The target was bS20, a protein of the bacterial small ribosomal subunit. The site on it was mostly helical and strongly basic, with a row of arginines and a lysine leading to a less polar patch at the end of the chain.

Target sequence: MANTRSAAKRARQTVKRSLRNRSAVTRLRTMQRQVRSAATPSGDQIRAVISAIDKAAKRGVIHLNAANRRKARLNKALATL

The starting binder was an antibody Fv: VH: EVQLQQSGPELVKPGASVKMSCKASGYTFTNHFMHWVKQKPGQGLEWIGYIAPRKGVIKYNEKFKGKATLTSDKSSSTAYMELSSLTSEDSAVYYCARNDYFDYWGQGTLVTVSA VL: DIVMTQSPATLSVTPGDRVSLSCRASQSIDDYLHWYRQKSHESPRLLIKYADELESGIPSRFSGSGSGSDFTLSINSVEPEDVGVYYCQNDDYDPFTFGSGTKLEIK

The two are predicted to dock like this:
């Protein structure tokens, strides 16, 4: 017979991971908005966001295709510097 | 105040080319993308491409490669678009617009292609 | 290409009405969605950028919401000057694409 404590533990761990992922996505959105809203964002700001996107993709927080699109837009912004 | 002043209307024959201008003032020209957008009479909007004037980086909508050529002149803060091999499908108003979220638009350049 | 589907095509209202305009993307564009109004014989004007950021100089009766693929522009009390065609724009995928527009008119 399956262990209901193991099922409950897995459920608690799933909720915890989900909350962390939403926090990371929210922070990444905030970083991107700050760069997008600046008339002349610094190259350092842009590179910091690219690094954050790479980290999120490595952890599986965002899909690789979404990460690649976001980085392409940031590299486009670097081209104006 | 930011302004984008476009060149006047063009009446041209099929097969010809036309080059239009978009003169920017009220901001640092090299700090912002310049996009171009097509609007046929009574129809919606279609993105053509952009130029990033500082380094001359250009991106085209694939549909307009070979049709449109984007350039700019930093010393006069002016963006240019040339349309080649004109057909009646090219008859439209063409806008320049600043940034990816198009916060400022030129007044438009009407191009009419007539035999 | 991302298809941007706007509805309704035409919306006829009375001044003071609260209205909502729909824009749907054919796949997720996160919040890379902008709203414009084009009055007759004028250039488009930016109203909302990044789904929910009100552009400077735009009246506070305008607001935007949504993320992913389903977006709404709201006007909480329509004024006669709001007549025009409203467009949404994807700037997440190449090429940038626009919806076909919603025409707002006064009864």
């Amino acid at each position: 017979m399956a262990n209901t404590r193991s099922a409950a533990k897995r459920a608690r761990q799933t909720v915890k991971r989900s909350l962390r992922n939403r926090s990371a996505v929210t922070r990444l959105r905030t970083m991107q908005r700050q760069v997008r809203s600046a008339a002349t964002p610094s190259g350092d700001q842009i590179r910091a966001v690219i690094s954050a996107i790479d980290k999120a993709a490595k952890r599986g927080v965002i899909h690789l295709n979404a990460a690649n699109r976001r980085k392409a837009r940031l590299n486009k912004a670097l081209a104006t510097l | 105040e930011v302004q984008l002043q476009q060149s006047g209307p063009e009446l041209v024959k099929p097969g010809a080319s036309v080059k239009m201008s978009c003169k920017a003032s009220g901001y640092t020209f090299t700090n912002h993308f310049m996009h171009w957008v097509k609007q046929k009479p009574g129809q919606g909007l279609e993105w053509i491409g952009y130029i990033a004037p500082r380094k001359g980086v250009i991106k085209y909508n694939e549909k307009f490669k070979g049709k449109a050529t984007l350039t700019s002149d930093k010393s006069s803060s002016t963006a240019y678009m040339e349309l080649s091999s004109l057909t009646s499908e090219d008859s439209a108003v063409y806008y320049c617009a600043r940034n990816d979220y198009f916060d400022y638009w030129g007044q438009g350049t009407l191009v009419t292609v007539s035999a | 290409d991302i298809v941007m589907t706007q509805s309704p095509a035409t919306l006829s209202v009375t001044p003071g009405d609260r209205v909502s305009l729909s824009c749907r993307a054919s796949q997720s564009i996160d919040d890379y969605l902008h709203w414009y109004r084009q009055k007759s014989h004028e250039s488009p004007r930016l109203l909302i950028k990044y789904a929910d950021e009100l552009e400077s100089g735009i009246p506070s009766r305008f607001s935007g919401s949504g993320s992913g693929s389903d977006f709404t522009l709201s006007i909480n009390s329509v004024e006669p000057e709001d007549v025009g065609v409203y467009y949404c724009q994807n700037d997440d995928y190449d090429p940038f694409t626009f919806g076909s527009g919603t025409k707002l008119e006064i009864k």

Binder residues are labelled HC for the heavy chain or LC for the light chain, numbered sequentially along each, and residues without a chain label belong to the target. All the structures and binding outcomes here were computational estimates, and none was measured.

At the start, the LC loops faced Arg29, Arg33, Arg36, Arg69, Arg70 and Arg73, while the HC lay mainly against Lys76, Ala79, Thr80 and Leu81. Each mutant was compared with the parent sequence, meaning the best design up to that point.

## Mutant 1: LC Asp92Glu

LC Asp92Glu left the predicted likelihood of binding about the same. In CDR-L3, the aspartate had formed salt bridges with Arg69 and Arg70. Glutamate, with the same charge and a longer reach, paired with Arg69 and Arg73 instead, and LC Tyr32 lost its packing against Arg70. Trading one arginine for another apparently came out even, and the parent sequence was kept.

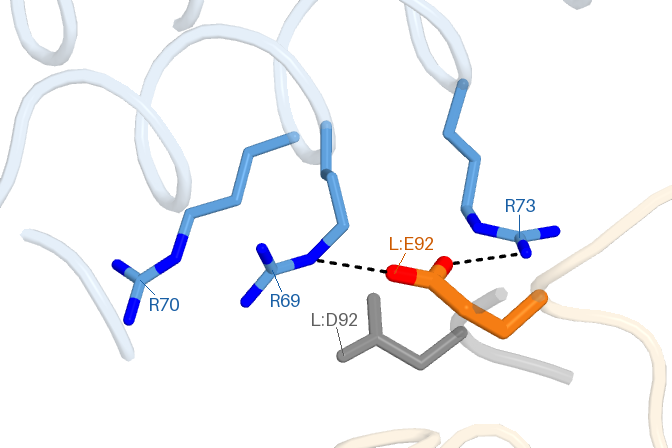
LC Asp92Glu beside Arg69, Arg70 and Arg73, with the old side chain in gray, the new one in orange and target residues in blue. The close-ups each come from a single predicted structure, whose polar contacts are dashed; the text goes by what most predictions agree on, which may be fewer bonds.

## Mutant 2: HC Asn31Lys

With HC Asn31Lys, the design was more likely to bind, by the model. This CDR-H1 position rested against Thr40 both before and after. Elsewhere, HC Arg54 lost a hydrogen bond to the Thr80 backbone, and LC Asp31 lost its salt bridge with Arg29. These contacts did not explain the gain, but the mutant became the new parent sequence.

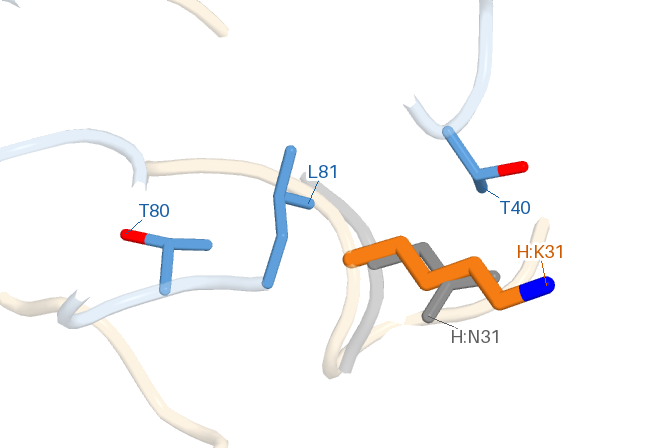
HC Asn31Lys with Thr40, Thr80 and Leu81.

## Mutant 3: LC Tyr50Leu + LC Asp91Glu

The pair LC Tyr50Leu + LC Asp91Glu was inferior by the score and was dropped. LC Tyr50, in CDR-L2, had lain against Arg36. LC Asp91, in CDR-L3, had held Arg73 through both a salt bridge and a backbone hydrogen bond.

The mutant could not be placed reliably on the target. Leucine lacks the flat ring that suits an arginine neighbor, and a longer acid may have fitted Arg73 poorly, but either mutation could have been responsible.

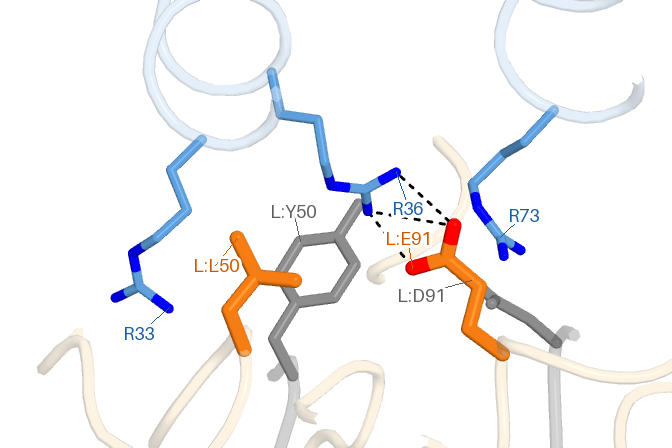
LC Tyr50Leu + LC Asp91Glu with Arg33, Arg36 and Arg73.

## Mutant 4: HC Lys31Tyr

HC Lys31Tyr made binding far less likely, by the model. The lysine had touched Thr40, whereas the tyrosine mutant had no dependable bound structure. A bulky, rigid ring may have been hard to accommodate at this edge of the interface. The parent sequence kept its lysine.

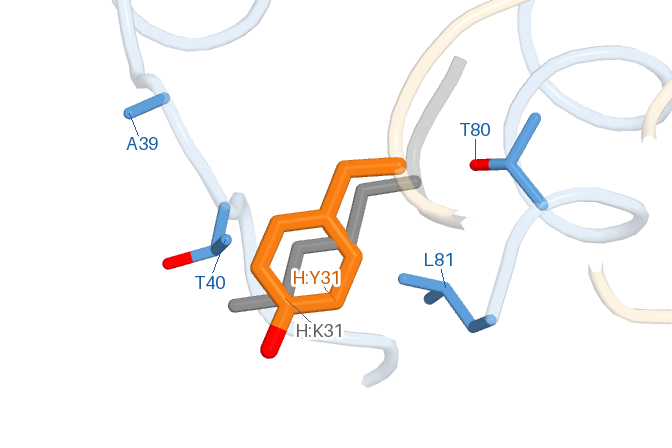
HC Lys31Tyr with Ala39, Thr40, Thr80 and Leu81.

## Mutant 5: HC Asp100Glu + LC Asp92Thr

Combining HC Asp100Glu + LC Asp92Thr gave a mutant that was far inferior by the score. HC Asp100, in CDR-H3, had formed a salt bridge with Lys76, and LC Asp92 had paired with Arg69 and Arg70.

No trustworthy arrangement of the complex emerged. Threonine removed a negative charge beside the arginines, while glutamate may have shifted another away from its best position. Their effects could not be separated, and neither was kept.

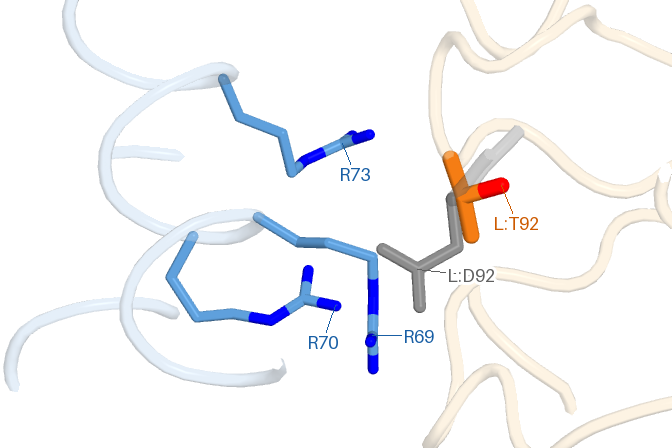
LC Asp92Thr near Arg69, Arg70 and Arg73, with the mutant laid onto the earlier design's pose.

## Mutant 6: HC Asp100Tyr

By the model, HC Asp100Tyr was less likely to bind than the parent sequence. The salt bridge to Lys76 disappeared, and the new ring leaned on Arg73. LC Tyr32 gained packing against Arg36, while LC Glu53 exchanged its salt bridge with Arg36 for a hydrogen bond to Ser37. The added contacts seemingly did not make up for the lost charge pairs, so the aspartate stayed.

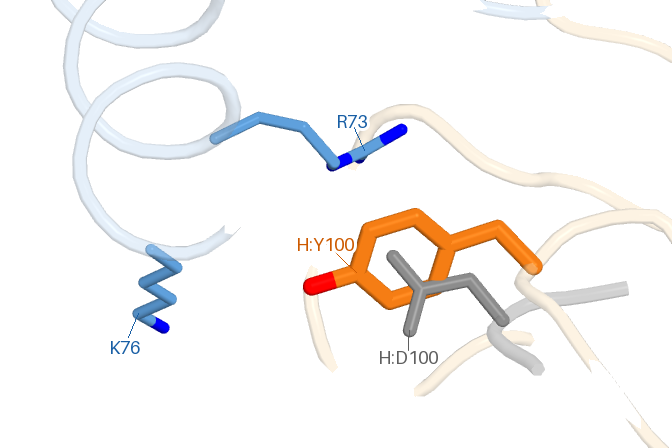
HC Asp100Tyr with Arg73 and Lys76.

## Mutant 7: LC Asp92Ser

LC Asp92Ser was inferior by the score and was set aside. Where aspartate had made salt bridges with Arg69 and Arg70, the small, neutral serine only grazed Arg69 and Arg73. LC Asp31 and LC Asp52 gained salt bridges with Arg29, and LC Glu53 lost its own with Arg36. Since glutamate had been tolerated here, the result suggested that negative charge at LC position 92 mattered more than exact length.

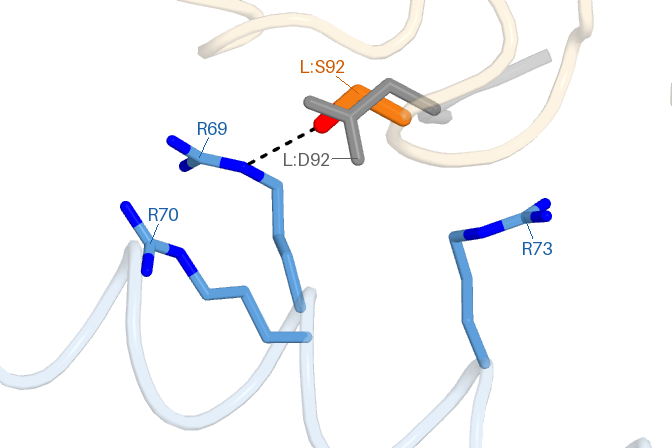
LC Asp92Ser with Arg69, Arg70 and Arg73.

## Mutant 8: HC Phe33Leu + LC Phe96Tyr

HC Phe33Leu + LC Phe96Tyr was superior by the score and became the parent sequence. In CDR-H1, leucine preserved the phenylalanine's packing against Lys76 and Thr80. In CDR-L3, LC Phe96 had hardly reached Lys76, but tyrosine's added hydroxyl formed a hydrogen bond with it.

HC Ala52 also settled against Ala79, and LC Asp92 gained a salt bridge with Arg73. In exchange, LC Asp30 lost its salt bridge with Arg70 and LC Tyr32 its hydrogen bond to Gln32. A new polar partner for Lys76 and a closer fit around the smaller leucine were both plausible explanations, and neither mutation was tested alone.

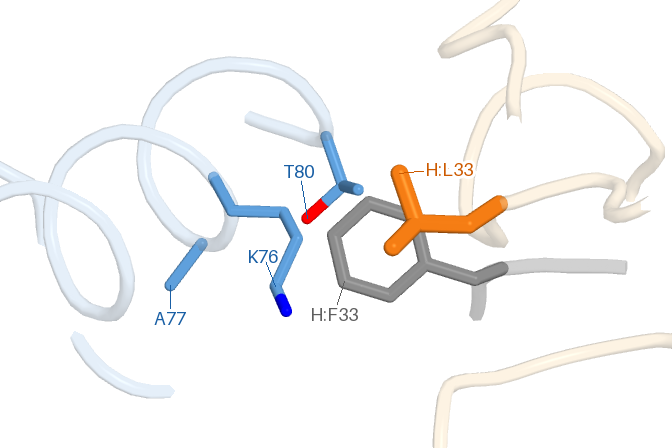
HC Phe33Leu with Lys76, Ala77 and Thr80.

## Mutant 9: HC Tyr50Trp + LC Asp92Glu

The model rated HC Tyr50Trp + LC Asp92Glu as more likely to bind, and both mutations were carried forward. Tryptophan in CDR-H2 lay against Lys76, as tyrosine had, and the glutamate retained the salt bridges with Arg69 and Arg73.

With the partners unchanged, the contacts gave no clear reason for the gain. The broader tryptophan ring may have covered the lysine's long side chain better. LC Asp92Glu had been neutral alone, which pointed toward the tryptophan, but that test used an earlier parent sequence and could not settle the matter.

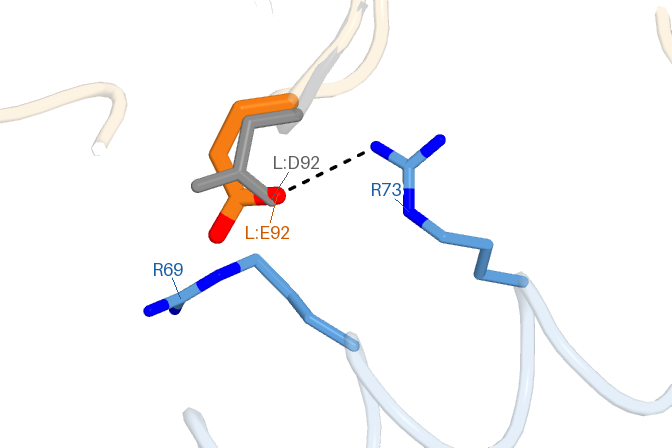
LC Asp92Glu with Arg69 and Arg73.

## Mutant 10: HC Leu33Lys + LC Tyr50Gln

Binding was predicted to be far less likely with HC Leu33Lys + LC Tyr50Gln. The leucine had nestled against Lys76 and Thr80, and the tyrosine against Arg36. The mutant's position on the target was uncertain. A positive charge beside Lys76 would be expected to repel it, and glutamine took away the ring next to Arg36, so either could have hurt. Both were discarded.

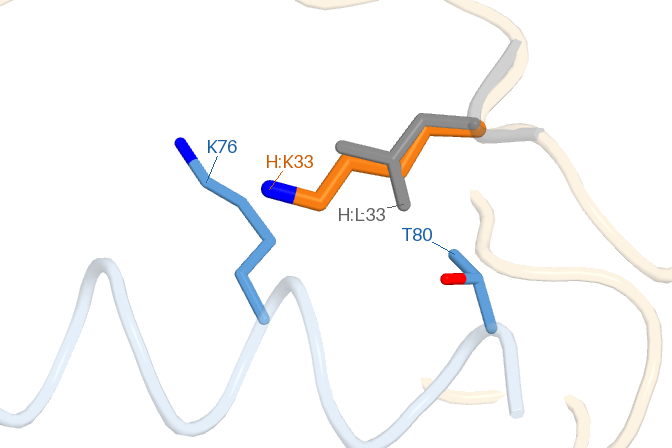
HC Leu33Lys near Lys76 and Thr80, with the mutant laid onto the earlier design's pose.

## Mutant 11: HC Lys31Ser

HC Lys31Ser was about level with the parent sequence by the score, and the lysine remained. By this stage it only brushed Thr80, and serine did the same. Although lysine had earlier improved on asparagine, neither its charge nor its length appeared necessary in this background.

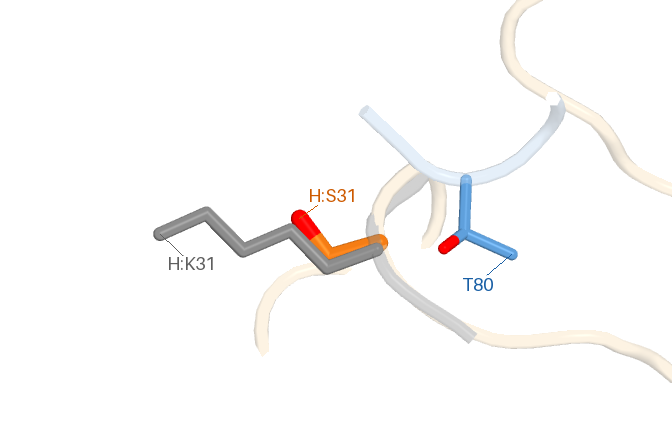
HC Lys31Ser with Thr80.

## Mutant 12: HC Val57Ile + LC Ile29Leu

The double mutant HC Val57Ile + LC Ile29Leu was about as likely to bind as the parent sequence, by the model. In CDR-H2, valine had no consistent contact with the target, while the larger isoleucine reached Ala79. LC position 29, in CDR-L1, made no lasting contact with either side chain. The small hydrophobic addition brought no evident benefit, and neither mutation was adopted.

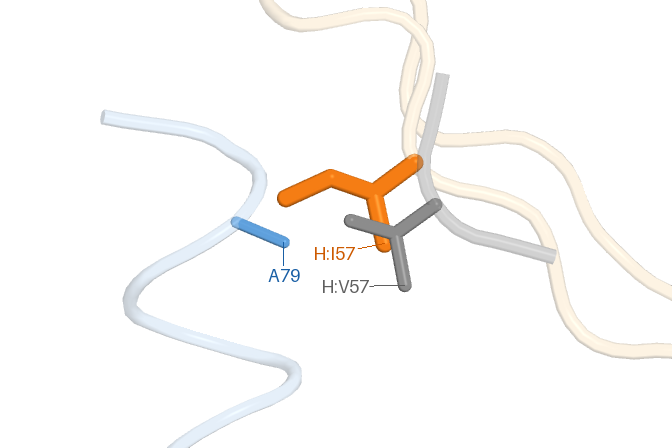
HC Val57Ile with Ala79.

## Mutant 13: LC Asp30Glu + LC Tyr93Asp

LC Asp30Glu + LC Tyr93Asp proved inferior by the score. In CDR-L1, the longer acid kept the salt bridge with Arg29 but switched from Arg33 to Arg70. In CDR-L3, aspartate still touched Arg69 but lacked the tyrosine's hydrogen bond and formed no salt bridge in its place.

LC Glu92 also lost its pairing with Arg73, while LC Asp91 gained one with Lys76. The hydrogen bond to the Leu81 backbone passed from HC Arg54 to HC Lys55. Neither mutation could be singled out, but more negative charge did not automatically help against this basic surface. The parent sequence stood.

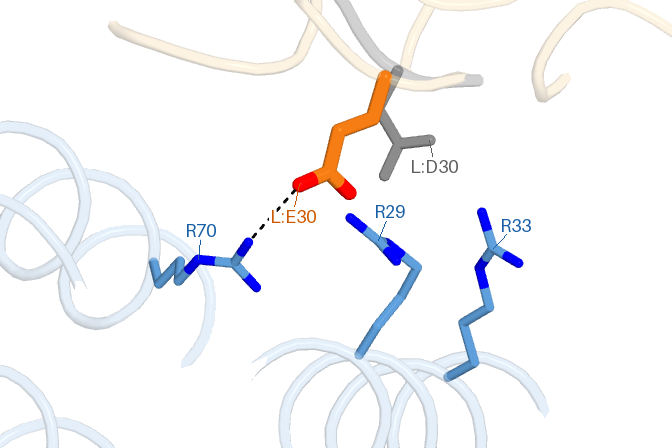
LC Asp30Glu with Arg29, Arg33 and Arg70.

## Mutant 14: LC Tyr50Trp + LC Glu92Lys

LC Tyr50Trp + LC Glu92Lys left the design far less likely to bind, by the model, and was not kept. The tyrosine had rested on Arg36, and the glutamate had bridged Arg69 and Arg73. The mutant yielded no convincing bound structure. Placing lysine between two arginines probably turned attraction into repulsion, consistent with the earlier serine result, though the larger ring at LC position 50 may also have contributed.

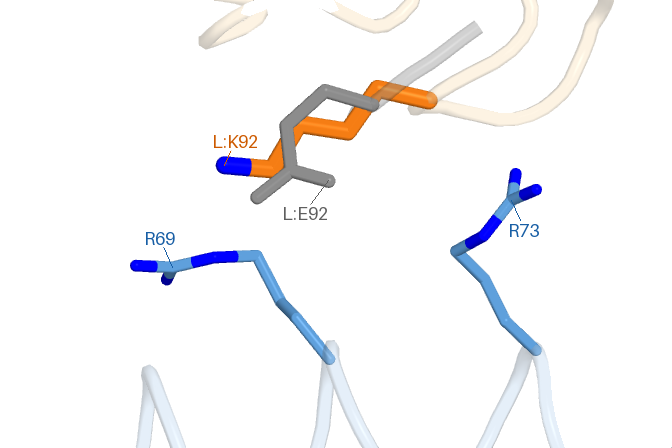
LC Glu92Lys with Arg69 and Arg73.

## Mutant 15: HC Thr30Ile

The score barely moved with HC Thr30Ile. Threonine and isoleucine both only skimmed Thr80 from CDR-H1, although HC Arg54 gained packing against that residue. The position seemed too peripheral for a more hydrophobic side chain to matter, and the parent sequence was retained.

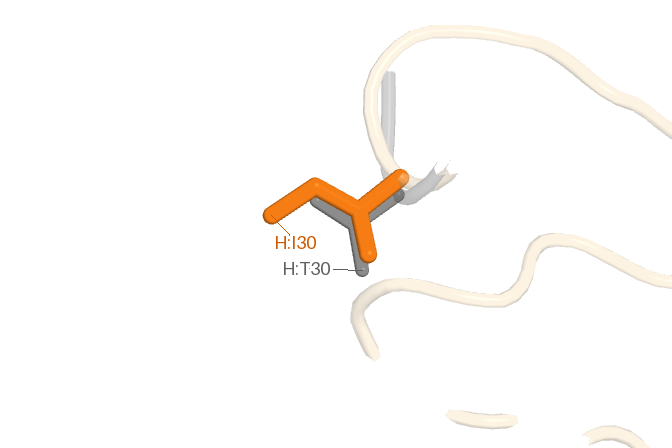
HC Thr30Ile, with no target residue close enough to be drawn.

## Mutant 16: HC Val57Ile

On its own, HC Val57Ile made no appreciable difference to the predicted likelihood of binding. Isoleucine again reached Ala79, which valine did not reliably touch. As in mutant 12, an extra contact was not enough to improve the design, and valine stayed.

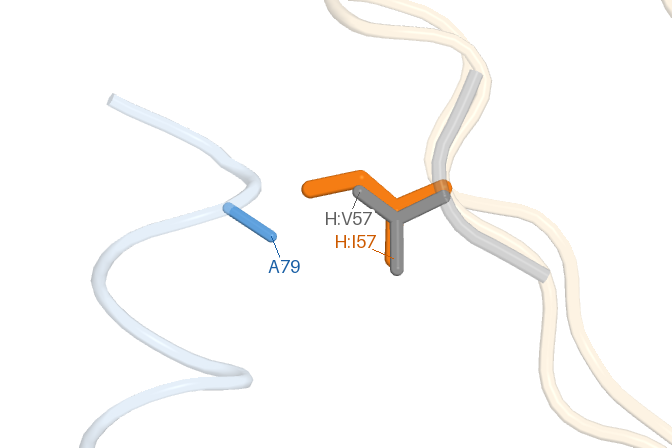
HC Val57Ile, made alone, with Ala79.

## The final design

The best design was mutant 9, carrying HC Asn31Lys + HC Phe33Leu + HC Tyr50Trp + LC Asp92Glu + LC Phe96Tyr. By the model, it was far more likely to bind than the starting antibody, although confidence in its interface was only moderate.

Final sequence: VH: EVQLQQSGPELVKPGASVKMSCKASGYTFTKHLMHWVKQKPGQGLEWIGWIAPRKGVIKYNEKFKGKATLTSDKSSSTAYMELSSLTSEDSAVYYCARNDYFDYWGQGTLVTVSA VL: DIVMTQSPATLSVTPGDRVSLSCRASQSIDDYLHWYRQKSHESPRLLIKYADELESGIPSRFSGSGSGSDFTLSINSVEPEDVGVYYCQNDEYDPYTFGSGTKLEIK

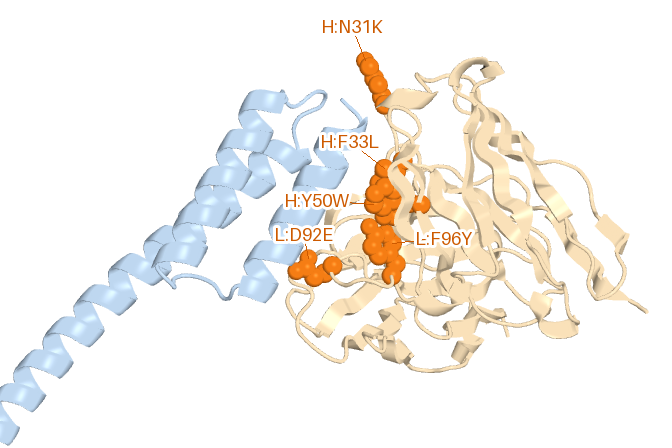
The whole final complex, with the target in pale blue, the binder in pale orange and the side chains that differ from the start as orange spheres.

## What the target wanted

The predictions favored acids placed directly against the target's basic residues. The best evidence was for aspartate or glutamate at LC position 92, facing Arg69 and Arg73, and aspartate at HC position 100, facing Lys76. LC Asp91 also held Arg73, while LC Asp30, LC Asp31 and LC Glu53 covered Arg29, Arg33 and Arg36.

Around those charge pairs, the favored design used rings and hydrophobic side chains. Lys76 was surrounded by HC Leu33, HC Trp50 and the hydroxyl of LC Tyr96. LC Tyr32, LC Tyr50 and LC Tyr93 lay against Arg73, Arg36 and Arg69, respectively, and HC Arg54 held the backbone of Thr80 and Leu81.

The predictions argued against removing the acid at LC position 92 or HC position 100, and against tyrosine at HC position 31. Lysine at HC position 33 or LC position 92, and replacements for LC Tyr50 or LC Tyr93, also looked unfavorable, though these were tested only in pairs. Extra hydrophobic bulk at HC positions 30 and 57 brought no predicted gain.